The target is large ribosomal subunit protein bL21.

Target sequence: MYAIIKTGGKQIKVEEGQTVYIEKLAAEAGETVTFEDVLFVGGDNVKVGNPTVEGATVTAKVEKQGRAKKITVFRYKPKKNVHKKQGHRQPYTKVTIEKINA

Starting minibinder sequence: SQYERFFALALRSWDALDEAVEQIVVVLEQEEEARESFRRYFRRYARETGKYDEVIRAMRRRAERADPATRAVLLRTAAEIARDQ

Every structure and binding outcome here is predicted by computation, and none is measured.

## Design 1: W14T and E31T

Two loop residues become threonine in the starting binder, which has no reliably modelled position on the target. The predicted effect is negative. The variant cannot be placed with confidence either, so contacts offer no explanation.

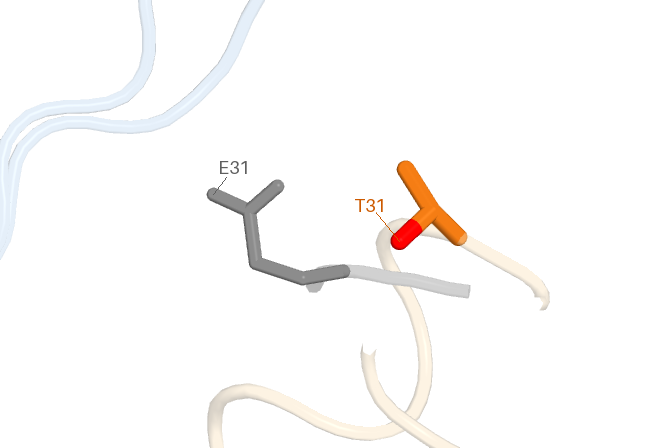
E31T, with the old binder laid onto the new pose, the old side chain gray and the new one orange; target residues, otherwise blue, are too distant to appear. In every panel, a dashed line is a polar contact in that particular model; a bond that most other predictions lack is treated as absent in the text.

## Design 2: Q23V and V26M

Both substitutions fall in helix 2 of the starting binder, with no dependable prior contacts. The result is a far better predicted binder and becomes the incumbent. A defined pose emerges, with V23 against target Q11 and M26 across target I4, Q11 and I12. Nonpolar surface and methionine's reach probably suit these strand residues, though neither substitution can be credited alone.

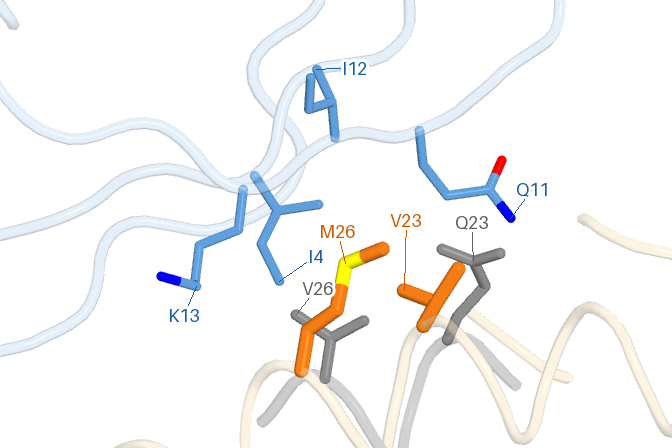
Q23V and V26M beside target I4, Q11, I12 and K13.

## Design 3: L9R

Arginine replaces L9, a helix 1 residue resting on target G49 and P51. The calculation disfavors it. R9 keeps only P51, while binder Y3, R5 and F6 lose target V46, V48 and I4, respectively. A long, charged side chain may fit poorly against this target loop.

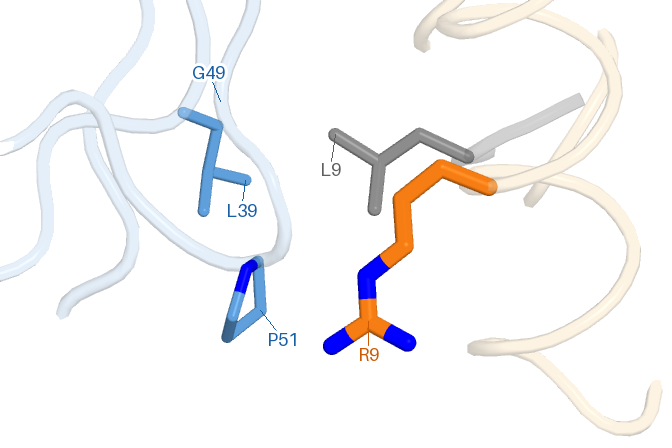
L9R with target L39, G49 and P51.

## Design 4: R12Q and E31H

In helix 1, R12 grazes target N50. The binder's loop residue E31 lies against target Y2 and hydrogen-bonds to both Y2 and the G43 backbone. Replacing the pair is predicted to diminish binding greatly.

Q12 has no stable contact. H31 keeps the bond to Y2, but shifts its packing to target F40 and loses G43. Binder Y3 and F6 also shed contacts. Glutamate may suit this site better than histidine, but either substitution could be responsible.

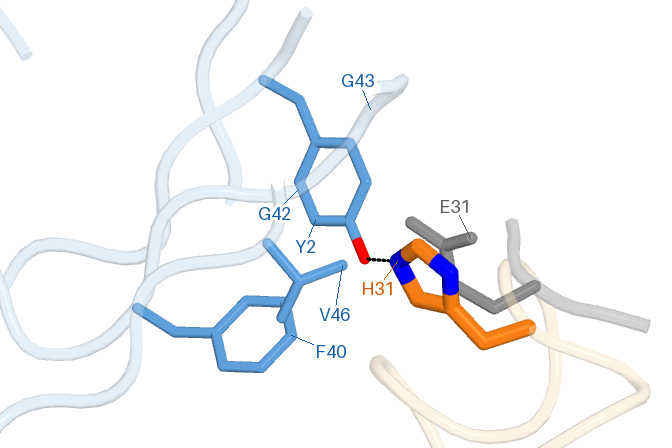
E31H among target Y2, F40, G42, G43 and V46.

## Design 5: Q2E and W14F

Q2 in helix 1 touches target V48, while W14, in a binder loop, covers target K6, Q11 and L39 and hydrogen-bonds to Q11. Predicted binding is essentially unchanged by the substitutions, so the incumbent stays. E2 only brushes target V46 and V48, and F14 retains just the packing on Q11. Tryptophan's extra contacts appear dispensable.

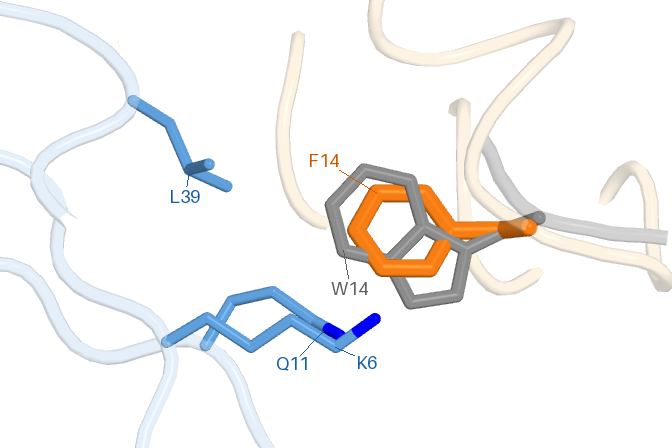
W14F with target K6, Q11 and L39.

## Design 6: Q2G and F6L

Both positions lie in helix 1, where Q2 meets target V48 and F6 sits among target I4, L39, F40 and V48. This design is a much poorer predicted binder. G2 scarcely reaches V48, L6 holds only F40, and binder Y3 and M26 lose contacts too. Leucine probably underfills the hydrophobic patch, and glycine may loosen the helix, but their effects are not separated here.

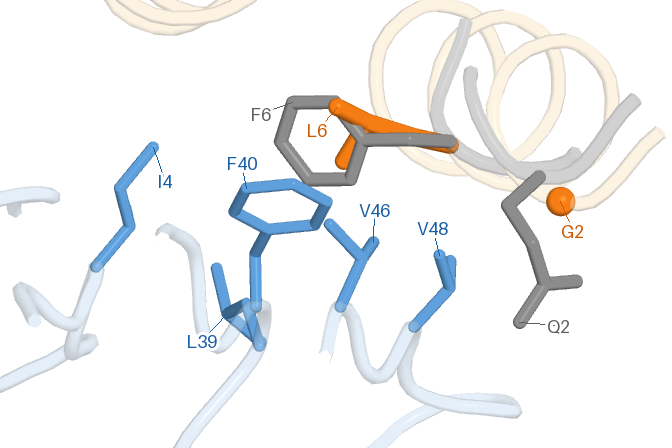
Q2G and F6L near target I4, L39, F40, V46 and V48.

## Design 7: E19H and V27I

Along helix 2, E19 skims target Q11 and V27 leans on target F40. The pair of substitutions has a negative predicted effect. H19 gains a hydrogen bond to Q11 and I27 adds target I4, while binder M26 loses target I12. These contacts do not readily explain the decline.

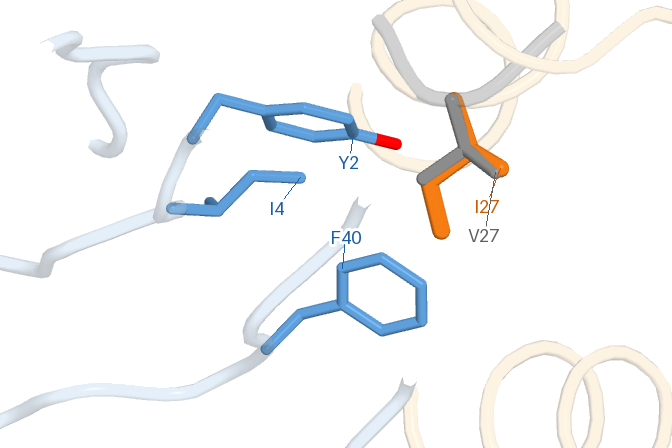
V27I beside target Y2, I4 and F40.

## Design 8: R61D

This substitution reverses the charge of a helix 4 residue with no lasting target contact. The calculation is about neutral, and the incumbent is kept. D61 likewise stays off the interface, which probably explains the tolerance, although binder M26 loses target I12.

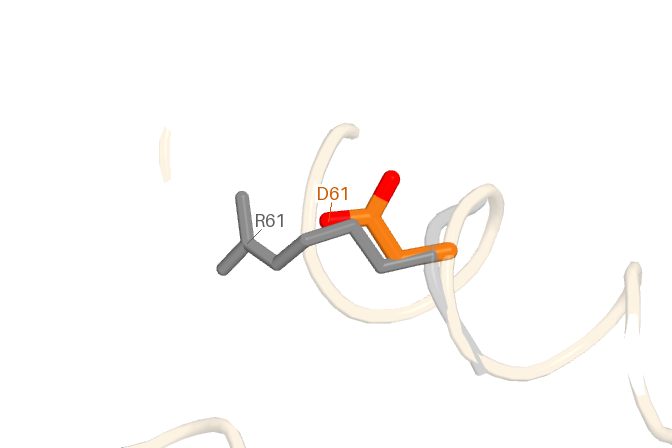
R61D, with no target residue near enough to draw.

## Design 9: W14Y and V23Y

Tyrosine replaces both W14, which contacts target K6, Q11 and L39, and V23, which touches Q11. Predicted binding holds roughly level, and neither substitution is adopted. Y14 keeps only Q11, hydrogen bond included, while Y23 spreads over target I4, Q11 and L39. Binder M26 gains target K13, but binder Y3 and F6 give up some packing, so gains and losses may cancel.

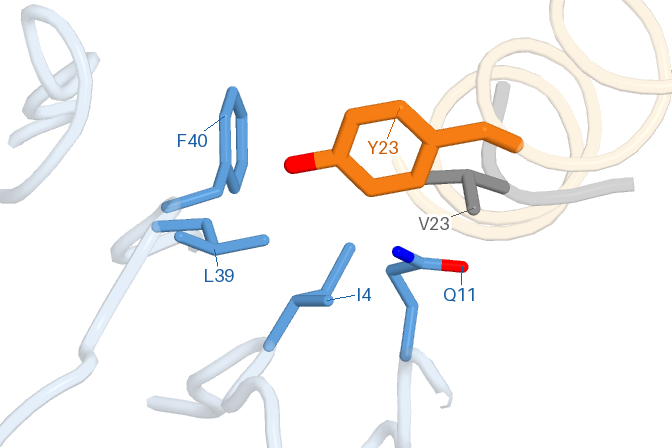
V23Y with target I4, Q11, L39 and F40.

## Design 10: R12M and M26R

Binder R12 lightly touches target N50, and binder M26 lies across target I4, Q11 and I12. Exchanging their side chains is strongly disfavored by the calculation. The binder no longer has a reliable pose. Placing a charge against the target's isoleucines is a plausible cause, though R12M may contribute.

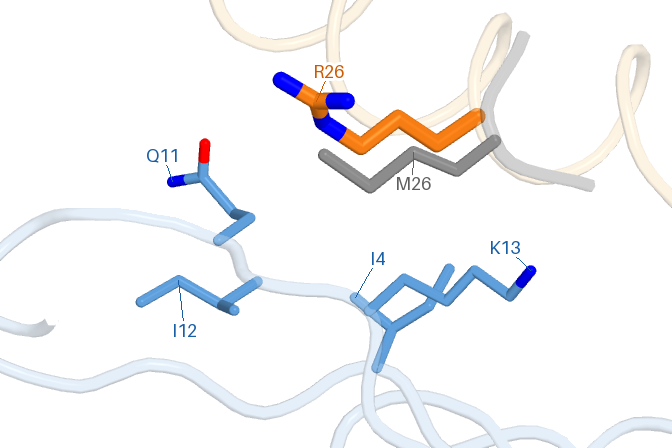
M26R near target I4, Q11, I12 and K13.

## Design 11: W14F

Here the only residue replaced is W14, with its packing on target K6, Q11 and L39 and its hydrogen bond to Q11. The predicted effect is negligible, leaving the incumbent in place. F14 again simply rests on Q11, which suggests that a smaller aromatic ring suffices without the hydrogen bond.

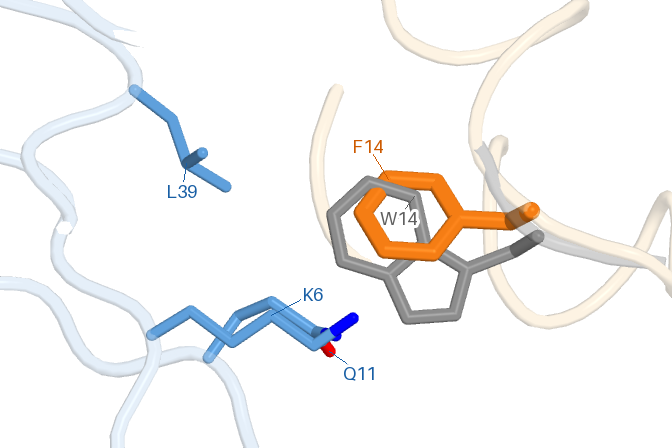
W14F beside target K6, Q11 and L39.

## Design 12: L9Y

The binder leucine lying against target G49 and P51 becomes tyrosine. This is predicted to diminish binding. Y9 contacts P51 and hydrogen-bonds to its backbone, but leaves G49. Binder R5 loses target V48, and binder F6 loses target I4 and L39. As with arginine, added bulk may keep helix 1 from seating well.

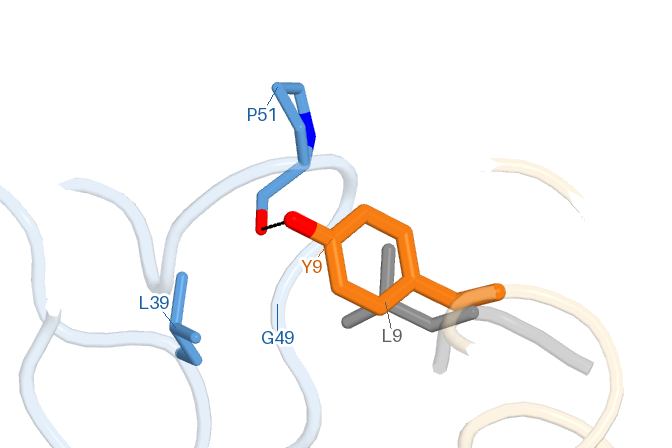
L9Y near target L39, G49 and P51.

## Design 13: F6I

Isoleucine replaces the binder's aromatic ring amid target I4, L39, F40 and V48. The predicted effect is strongly negative. No trustworthy pose remains, and this time the loss traces to position 6 alone. A smaller, β-branched side chain presumably cannot reproduce the ring's broad packing, despite being hydrophobic.

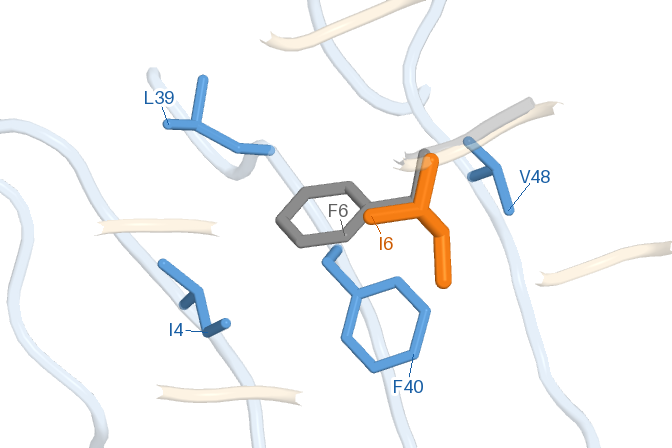
F6I with target I4, L39, F40 and V48.

## Design 14: F6L and E19M

Binder F6 occupies that same hydrophobic patch, while binder E19 has only glancing contact with target Q11. The variant is a poorer predicted binder. L6 keeps target F40 and V48, and M19 remains marginal. Binder Q2 gains target V46, but binder Y3 and L9 lose packing. Removal of the ring is the likelier cause, since every design lacking F6 fares worse.

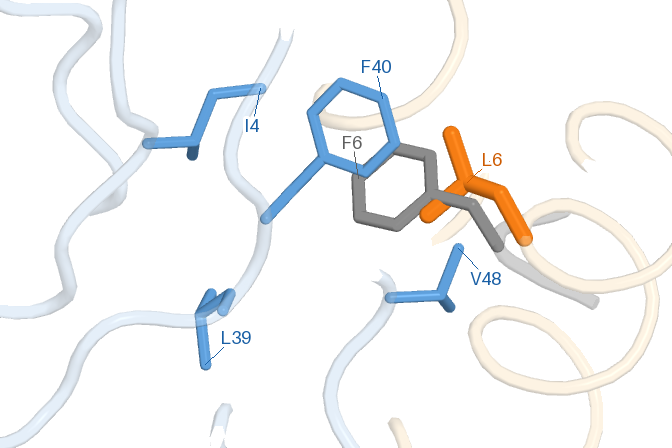
F6L among target I4, L39, F40 and V48.

## Design 15: L9S and W14F

Serine replaces L9, which lies on target G49 and P51, and phenylalanine replaces W14, which covers target K6, Q11 and L39. The calculation favors this design, and it becomes the incumbent.

S9 hydrogen-bonds to the G49 backbone, and F14 sits against Q11. Because W14F alone is neutral, the gain probably comes from serine, whose small polar side chain can approach the target loop closely. Binder Q2 gains target V46, while binder Y3, R5 and F6 lose the same contacts as with L9R, so those losses alone do not decide the outcome.

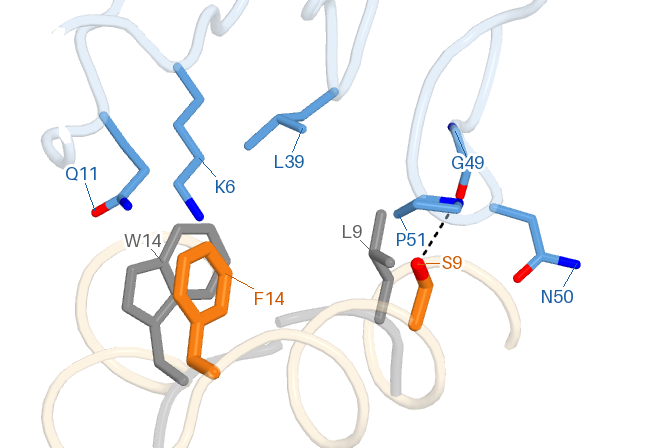
L9S and W14F with target K6, Q11, L39, G49, N50 and P51.

## Design 16: A10Q

Glutamine replaces A10, a helix 1 residue without a persistent target contact. The substitution is predicted to boost binding and is carried forward. Q10 hydrogen-bonds to the backbone of target P51. Binder Y3, F6 and S9 gain target V46, G49 and N50, respectively, while binder Q2 releases V46. The longer polar side chain seems to secure a loop that alanine cannot reach.

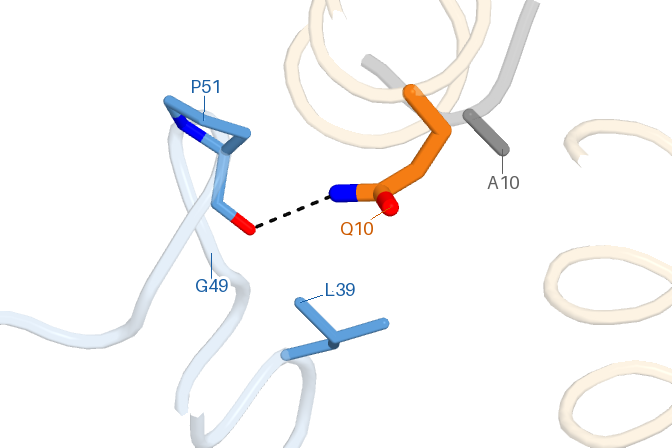
A10Q beside target L39, G49 and P51.

## The resulting binder

Design 16 is the best overall, carrying L9S, A10Q, W14F, Q23V and V26M. It is a far better predicted binder than the start, with a confidently modelled interface.

Final sequence: SQYERFFASQLRSFDALDEAVEVIVMVLEQEEEARESFRRYFRRYARETGKYDEVIRAMRRRAERADPATRAVLLRTAAEIARDQ

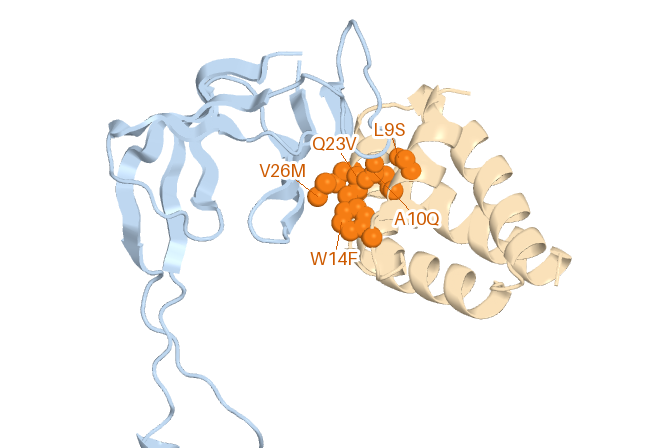
The whole final complex, with the target pale blue, the binder pale orange and side chains that differ from the start as orange spheres.

## What this target wants

The predictions favor hydrophobic packing on the target's strands, combined with hydrogen bonds to the backbone of its G49–P51 loop. The clearest preference is for phenylalanine at binder position 6, which ends up against target F40, V48 and G49, with binder Y3 alongside on F40 and V46. Facing the loop, the calculation favors a small polar residue at position 9 and a longer one at 10, here serine and glutamine.

In helix 2, nonpolar V23, M26 and V27 together cover target I4, Q11, L39 and F40. Binder position 14 accepts tryptophan or phenylalanine, and tyrosines at 14 and 23 are tolerated together. Binder R12 and E31, which hydrogen-bond to target N50 and Y2 in the final model, look worth keeping, although each is changed only alongside another substitution.

The predictions argue against leucine or isoleucine at binder position 6, bulky residues at 9 and, less certainly, arginine at 26 or glycine at 2.